# Reading the interface of a minibinder for a BRCT domain-containing protein

The target was a BRCT domain-containing protein from Bacillaceae, and the sequence used may represent just one domain of it.

Target sequence: MEPGEYASKKQILEAGGRIKKEELKNSHIIVYWLWKEKEDEDTGEKITFAKPFYYRVWEINKQCTGLENHFQ

The starting design was a minibinder of 93 residues: HFNFFLSSPAIHALQIFTPMLYSLIQKIVGGKFDEKEAKRKFKKFRKKLRKNLSKKERKQVIHISKKQIKENEKNLGSKGVKKLYLIFKRVLQ

Predicted structure:
Amino acid sequence: MEPGEYASKKQILEAGGRIKKEELKNSHIIVYWLWKEKEDEDTGEKITFAKPFYYRVWEINKQCTGLENHFQ
Amino acid sequence: HFNFFLSSPAIHALQIFTPMLYSLIQKIVGGKFDEKEAKRKFKKFRKKLRKNLSKKERKQVIHISKKQIKENEKNLGSKGVKKLYLIFKRVLQ
């Protein structure tokens, strides 16, 4: 991952910026795990498992426009 | 959900934290929780944060890490994960 400042699409748009069209598929991924419980429909046994969540981020200077001086 | 931009070193710190948290919660779920192990791991993490991150970056990483532990406590309703959260707060304050 290159040095820089990274943000999600939501954060970029809320700050008034845009992700460059050619960079949309060039996101970086942050993975985090959330543990959950579910009941097995066949046995009634409670099963505990971890579900991964993938957040996509883009570098605000190289991959975005319209963000200069917004966060100074 | 992150409410601020993250530096590359801050992202790397979170990428270190998430598998550590996974392993600790896995042990809690399996009835093998070791509070001394958790404390040692969080102190090691604290050292990495102090070495590699600015004060602002450390606050961001700690804030996000706290949220991750708390969300898992809520999802599981787990006293063990609540204890883990309290240990993290104490070590990383």
């Amino acid at each position: 991952m290159e040095p820089g400042e990274y943000a999600s699409k939501k954060q970029i748009l809320e700050a008034g910026g845009r992700i460059k069209k050619e960079e949309l598929k060039n996101s970086h991924i942050i993975v985090y795990w959330l543990w959950k419980e579910k009941e097995d429909e066949d046995t009634g046994e409670k099963i505990t498992f971890a579900k991964p969540f993938y957040y996509r981020v883009w570098e605000i200077n190289k991959q975005c426009t319209g963000l200069e001086n917004h966060f100074q | 959900h992150f409410n601020f931009f993250l530096s590359s070193p801050a992202i790397h710190a979170l990428q270190i934290f998430t598998p550590m948290l996974y392993s600790l919660i896995q042990k809690i779920v399996g009835g093998k929780f070791d509070e001394k192990e958790a404390k040692r791991k969080f102190k090691k993490f604290r050292k990495k944060l102090r070495k590699n991150l600015s004060k602002k970056e450390r606050k961001q990483v700690i804030h996000i890490s706290k949220k991750q532990i708390k969300e898992n406590e809520k999802n599981l309703g787990s006293k063990g994960v609540k204890k883990l959260y309290l240990i993290f707060k104490r070590v990383l304050q």

The site on the target included the N-terminal loop from Met1 to Ala7, the helical residue Gln11, and a strand running from His28 to Glu37. The binder met it with its own N-terminal loop and its first and third helices. All structures and outcomes described here came from computation, and none was measured in the laboratory.

Each candidate was made from the current lead, initially the starting design, and compared with it.

## 1. Serine 8 to methionine and isoleucine 25 to tryptophan

Both substitutions lay in the binder's first helix. Ser8 touched the target's Met1 and Pro3 and shared a backbone hydrogen bond with Gly4, while Ile25 rested on the target's Trp35. The result was a large predicted loss. The complex could not be modelled reliably, so there were no new contacts to interpret. Either larger side chain might have crowded the interface.

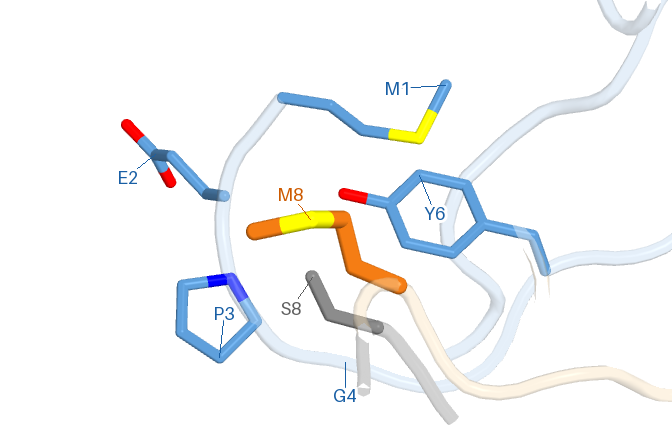
Serine 8 to methionine beside target Met1, Pro3 and Gly4, with the old side chain gray, the new one orange and target residues blue. Throughout, dashed lines are the polar contacts of just the one model drawn; some don't hold up in repeat predictions, and the text doesn't count them.

## 2. Serine 8 to alanine

This candidate changed only the binder's Ser8, removing its hydroxyl next to the target's Met1, Pro3 and Gly4. Predicted affinity rose, and it became the current lead. Ala8 kept the backbone bond to Gly4 and now lay against Met1 and Tyr6. A small nonpolar group probably suited these neighbors, and alanine also favors a helix more than serine does.

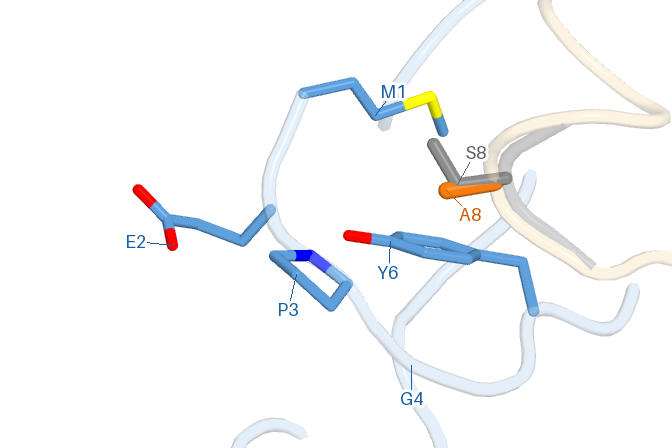
Serine 8 to alanine, with target Met1, Pro3, Gly4 and Tyr6.

## 3. Tyrosine 22 to phenylalanine

Tyr22, in the binder's first helix, sat against the target's Trp33, Trp35 and Ala50. With phenylalanine there, the candidate was expected to be a much weaker binder. The new ring touched the same residues, so the contacts did not explain the loss. The missing hydroxyl seemed to matter, although no hydrogen bond to the target had been identified for it.

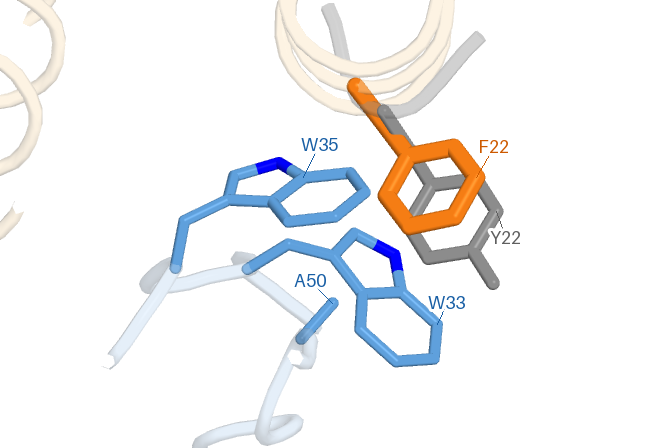
Tyrosine 22 to phenylalanine among target Trp33, Trp35 and Ala50.

## 4. Phenylalanine 5 to methionine and isoleucine 25 to methionine

In the current lead, the binder's loop residue Phe5 touched the target's Gln11, and Ile25 touched Trp35. The pair gave a predicted gain, and both substitutions were carried forward. Met5 reached the target's Glu5, Ile60 and Phe71, while Met25 stayed on Trp35. A flexible side chain at position 5 may have fitted the hydrophobic surface better than a rigid ring, but neither change was tested alone.

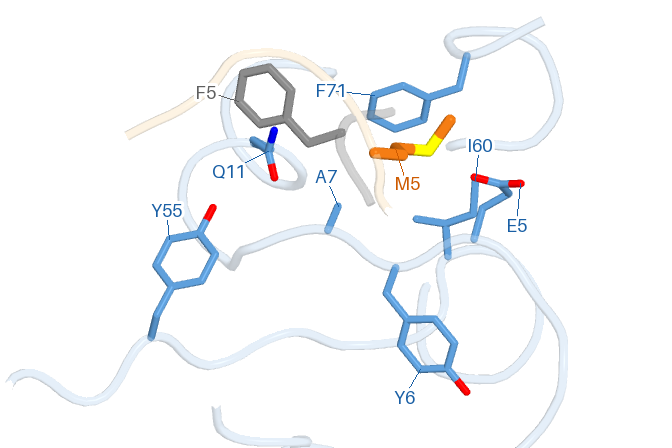
Phenylalanine 5 to methionine, with target Glu5, Gln11, Ile60 and Phe71.

## 5. Phenylalanine 2 to tryptophan and valine 29 to alanine

The binder's Phe2, in the loop, made a backbone hydrogen bond to the target's Gln11 and leaned on Tyr55. Val29, in the first helix, touched the target's Trp35 and Thr48. Predicted affinity was essentially unchanged, and the current lead stayed. Trp2 preserved the old interactions, Ala29 had no consistent contact, and the binder's Leu76 left the target's Lys36. Either the lost contacts mattered little or the larger ring offset them.

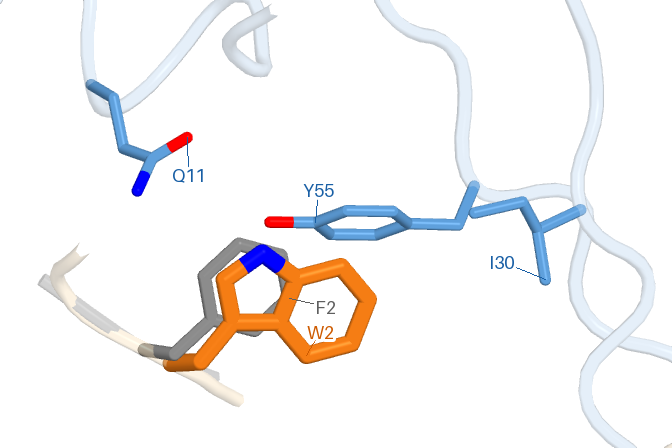
Phenylalanine 2 to tryptophan near target Gln11 and Tyr55.

## 6. Alanine 8 to serine and tyrosine 22 to phenylalanine

Here the binder's Ala8, which touched the target's Met1, reverted to serine, and Tyr22 again lost its hydroxyl beside Trp33, Trp35 and Ala50. Predicted affinity fell. Ser8 hydrogen bonded to the target backbone at Glu2 and Gly4, and Phe22 kept the tyrosine's neighbors. The binder's Thr18 gained contact with Trp33, while its Glu71 lost contact with Tyr32. The result agreed with the earlier single substitutions, and showed that added hydrogen bonds need not improve a design.

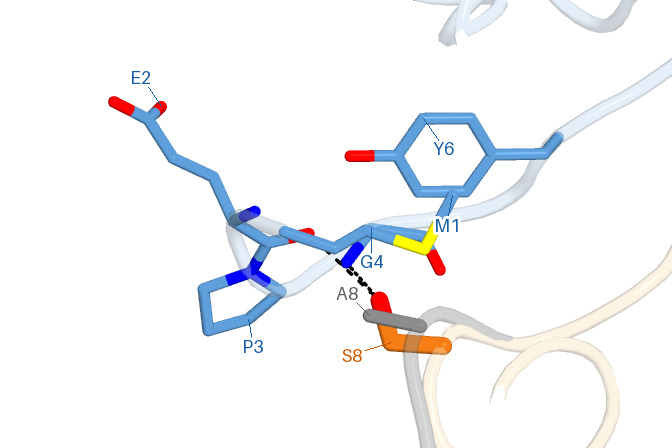
Alanine 8 to serine beside target Met1, Glu2 and Gly4.

## 7. Threonine 18 to asparagine

Thr18, midway along the binder's first helix, touched the target's Val31 and hydrogen bonded to its backbone. Asparagine produced a predicted loss. Asn18 lay against Trp33 instead, and the binder shifted: its Leu14 left Ile30 and its Tyr22 left both tryptophans, although Met20 reached Leu34 and Trp35 and Ala8 reached Pro3. Threonine's short reach to the strand probably helped hold the helix in register.

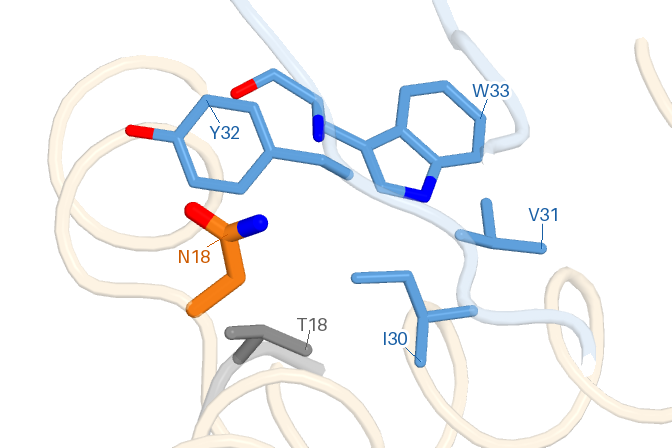
Threonine 18 to asparagine along target Ile30, Val31, Tyr32 and Trp33.

## 8. Isoleucine 11 to valine

The binder's Ile11, in the first helix, sat among the target's Met1, Tyr6 and Ile30. With valine, one carbon smaller, the candidate was expected to be a stronger binder, and it became the current lead. Val11 retained those neighbors and also touched Val57. The compact side chain may have settled more fully into this hydrophobic pocket.

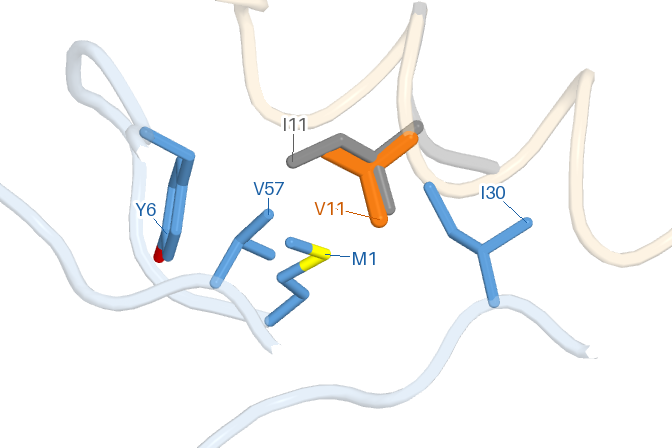
Isoleucine 11 to valine among target Met1, Tyr6, Ile30 and Val57.

## 9. Valine 11 to leucine and tyrosine 22 to valine

This candidate enlarged the binder's Val11, in the pocket of Met1, Tyr6, Ile30 and Val57, and shortened Tyr22, which touched the target's Trp33, Trp35 and Ala50. Predicted affinity was far lower. Leu11 extended to His28, Val22 no longer reached Ala50, and the binder's Gln26, Val29 and Asn72 stopped pressing against Trp35. Removing the ring plausibly loosened that region, though both substitutions could have contributed.

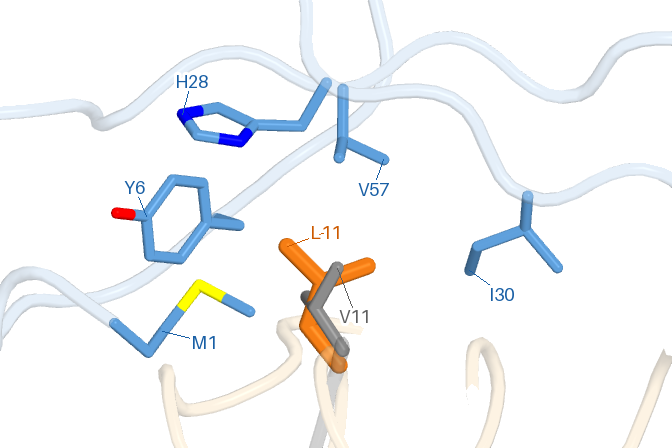
Valine 11 to leucine, with target Met1, Tyr6, His28, Ile30 and Val57.

## 10. Leucine 14 to glutamate and glutamine 68 to glutamate

The binder's Leu14, in the first helix, covered the target's Ile30. Gln68, in the third helix, touched the target's Tyr32 and hydrogen bonded to the Trp33 backbone. Introducing both acids brought a large predicted loss. The binder adopted a different pose, with Glu14 against Phe49 and forming a salt bridge to Lys51, which Glu68 also touched. Charge probably suited the original surface poorly, and glutamate lacks glutamine's side-chain hydrogen bond donor, but the two effects could not be separated.

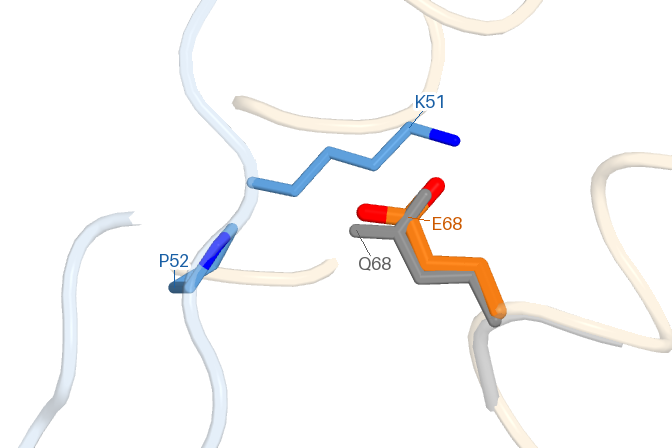
Glutamine 68 to glutamate near target Lys51 and Pro52, with the old binder laid onto the new pose.

## 11. Glutamine 15 to histidine

From the first helix, the binder's Gln15 hydrogen bonded to the backbone of the target's Ile29 and touched Ile30. Predicted affinity fell with histidine. His15 still met Ile30 but lost the hydrogen bond, and the binder's Val11 lost contact with Val57. The stiffer ring probably could not place a polar atom where glutamine had.

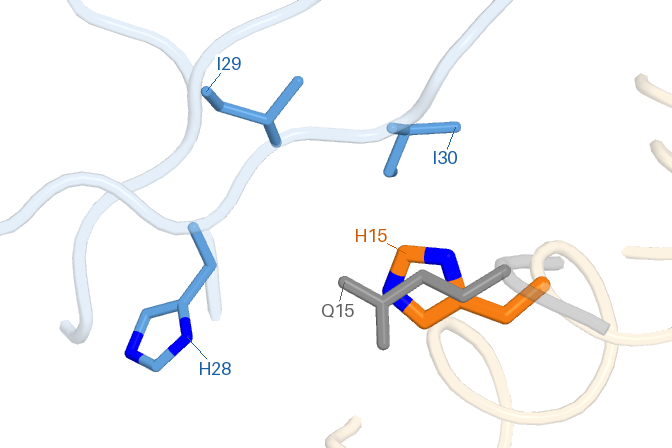
Glutamine 15 to histidine beside target His28, Ile29 and Ile30.

## 12. Leucine 14 to phenylalanine

The binder's Leu14, resting on the target's Ile30, was exchanged for an aromatic residue. Predicted affinity held about level, so the current lead was kept. Phe14 also rested on Ile30. The binder's Phe2 gained interactions with Ile30 and Tyr55, and Ala8 with Tyr6, while Gln26 and Val29 left Trp35. The position appeared to tolerate a larger hydrophobic group, with gains at one end perhaps balancing losses at the other.

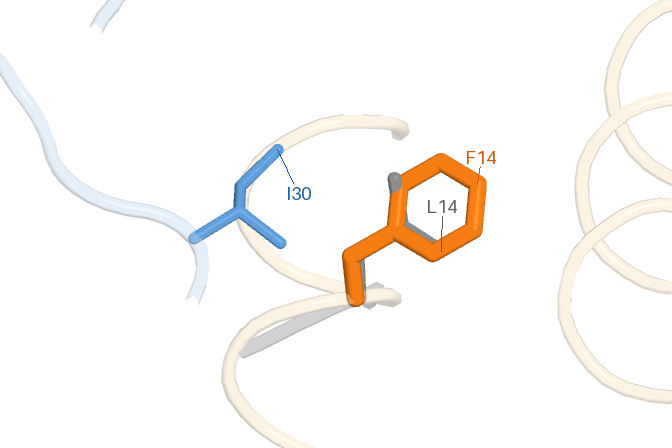
Leucine 14 to phenylalanine against target Ile30.

## 13. Valine 11 to leucine

Leucine now replaced the binder's Val11 on its own, among the target's Met1, Tyr6, Ile30 and Val57. This candidate was expected to be a weaker binder. Leu11 kept those neighbors and added His28, and the binder's Thr18 picked up Trp33. As with isoleucine, the extra bulk probably fitted the pocket less well. The drop was smaller than in candidate 9, suggesting that valine at position 22 had carried a cost of its own.

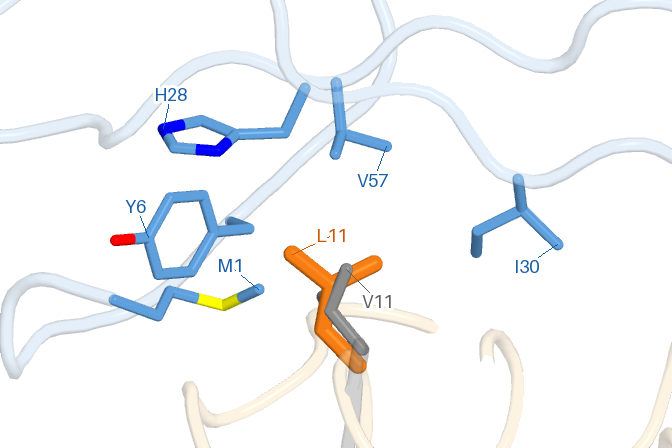
Valine 11 to leucine as a single substitution, with target Met1, Tyr6, His28, Ile30 and Val57.

## 14. Valine 11 to serine

In the same hydrophobic pocket on the target, the binder's Val11 became a smaller, polar serine. Predicted affinity fell sharply, and no trustworthy arrangement of the complex emerged. Serine would probably leave the pocket underfilled and bury a hydroxyl among largely nonpolar groups. Of the residues tried here, valine seemed to offer the best balance of size and hydrophobicity.

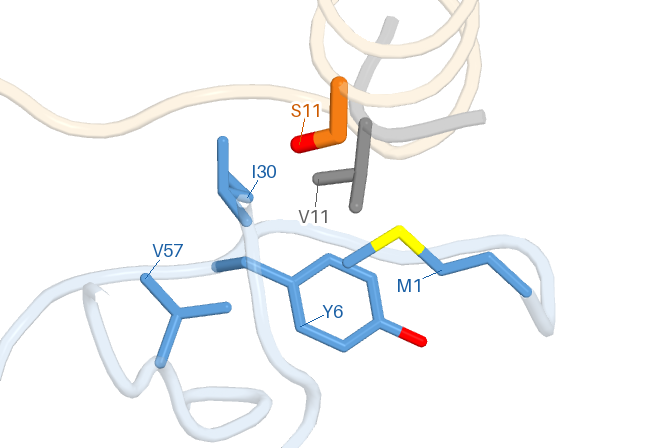
Valine 11 to serine among target Met1, Tyr6, Ile30 and Val57.

## 15. Glutamine 68 to histidine

The binder's Gln68 lay against the target's Tyr32 and hydrogen bonded to the backbone of Trp33. Histidine gave a predicted gain and was carried forward. His68 preserved both interactions and added close contact with Trp33, although the binder's Leu76 left Lys36. Its ring can donate a hydrogen bond while presenting a flat face, which likely suited these aromatic neighbors.

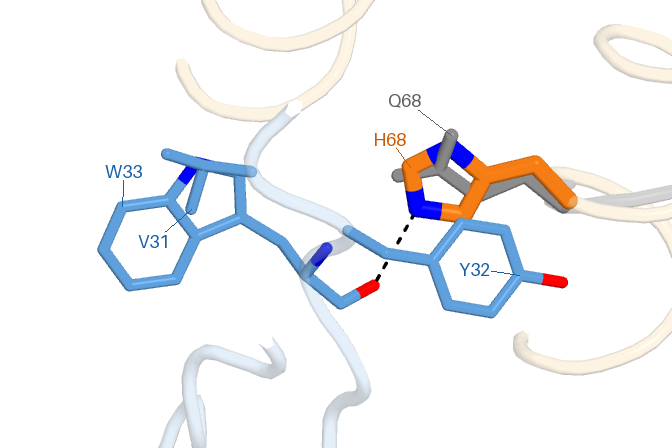
Glutamine 68 to histidine beside target Val31, Tyr32 and Trp33.

## 16. Asparagine 3 to valine and serine 7 to phenylalanine

Both residues lay in the binder's N-terminal loop, where Asn3 only grazed the target's Gln11 and Ser7 brushed Gly4, Glu5 and Tyr6. The candidate was expected to be a much weaker binder, and its placement on the target was too uncertain to read. These polar residues may have supported the loop's shape, or the phenyl ring may have lacked room. Light contact evidently did not make the pair safe to replace.

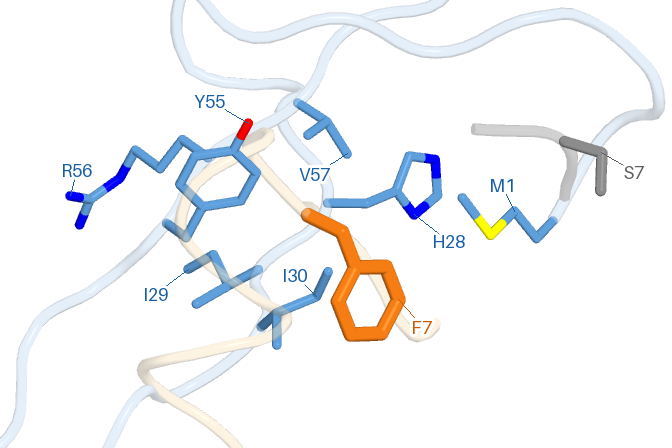
Serine 7 to phenylalanine, with the variant laid onto the earlier design's pose near target Met1, His28, Ile30 and Val57.

## 17. Glutamate 71 to arginine

In the third helix, the binder's Glu71 hydrogen bonded to the target's Tyr32 and touched Leu34. Reversing its charge left predicted affinity much the same, and the substitution was not kept. Arg71 only skimmed Leu34, while the binder's Thr18 and Ile64 met Tyr32 and Leu76 regained Lys36. The hydrogen bond was apparently dispensable, or these adjustments compensated for it.

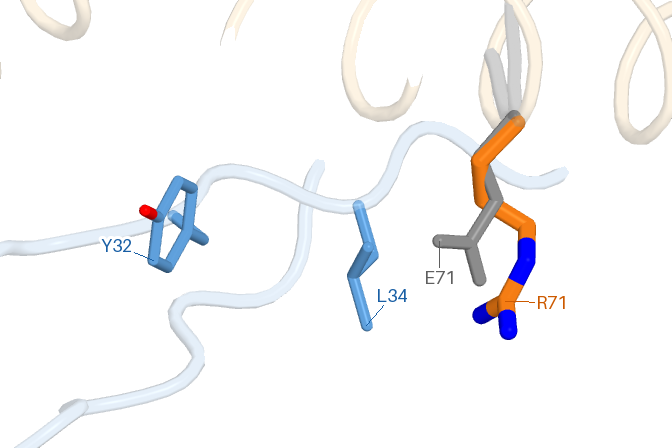
Glutamate 71 to arginine near target Tyr32 and Leu34.

## 18. Methionine 25 to glutamate

The binder's Met25 lay against the target's Trp35. With glutamate there, predicted affinity showed no clear change, and methionine was retained. Glu25 still touched Trp35 and added a hydrogen bond to it. However, the binder's Thr18 lost its side-chain packing with Val31, and His68 lost its interactions with Trp33. These losses may have cancelled any benefit from the new bond.

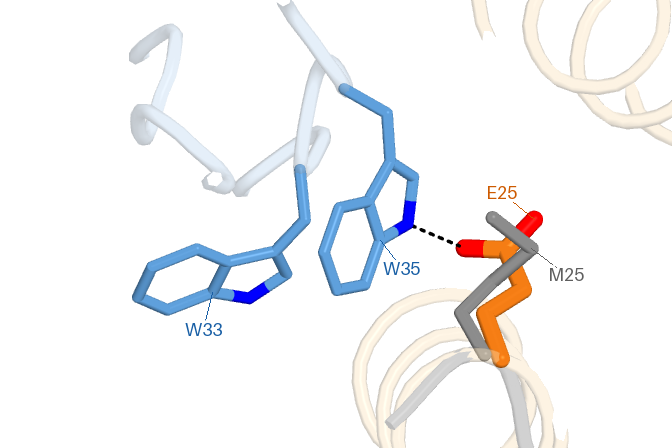
Methionine 25 to glutamate beside target Trp33 and Trp35.

## The final design and what the target wants

The best design overall was candidate 15: HFNFMLSAPAVHALQIFTPMLYSLMQKIVGGKFDEKEAKRKFKKFRKKLRKNLSKKERKQVIHISKKHIKENEKNLGSKGVKKLYLIFKRVLQ

It carried phenylalanine 5 to methionine, serine 8 to alanine, isoleucine 11 to valine, isoleucine 25 to methionine and glutamine 68 to histidine. Its predicted affinity was far higher than that of the starting design, and its interface was modelled with confidence.

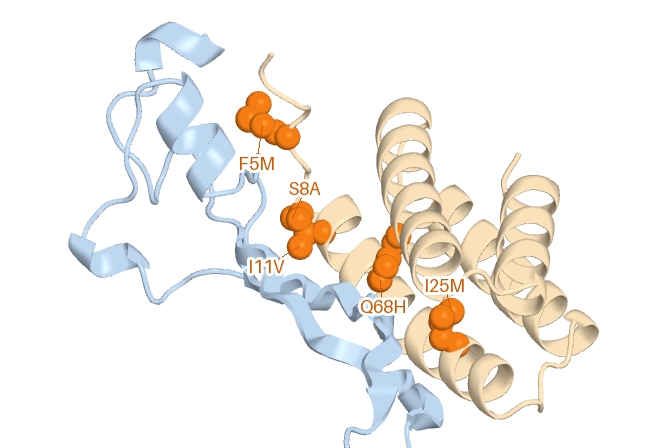
The final complex, with the target pale blue, the binder pale orange and the side chains that differ from the start as orange spheres.

Near the target's N-terminus, the predictions favored a close fit over bulk: alanine at binder position 8 against Met1, and valine at 11 in the pocket of Met1, Tyr6, Ile30 and Val57. Methionine at 5 reached Ile60 and Phe71, though its benefit was seen only together with methionine at 25. The binder's Phe4 and Leu6 secured the loop through backbone hydrogen bonds to the target's Gln11 and Tyr6.

Along the target's strand, the predictions favored side chains that bond to its backbone: glutamine at binder position 15, threonine at 18 and histidine at 68. The binder's Asn72 and Asn75 made similar bonds but were never varied. Position 14 accepted leucine or phenylalanine over Ile30, and tyrosine was preferred at 22 against Trp33 and Trp35. Positions 25 and 71 tolerated different chemistry, as did 2 and 29 when changed together.

The predictions argued against a larger or polar residue at binder position 11, phenylalanine or valine at 22, and substitutions that gave up the backbone bonds at 15 and 18. They also disfavored, as pairs, bulky residues at 8 and 25, acids at 14 and 68, and hydrophobic replacements at 3 and 7.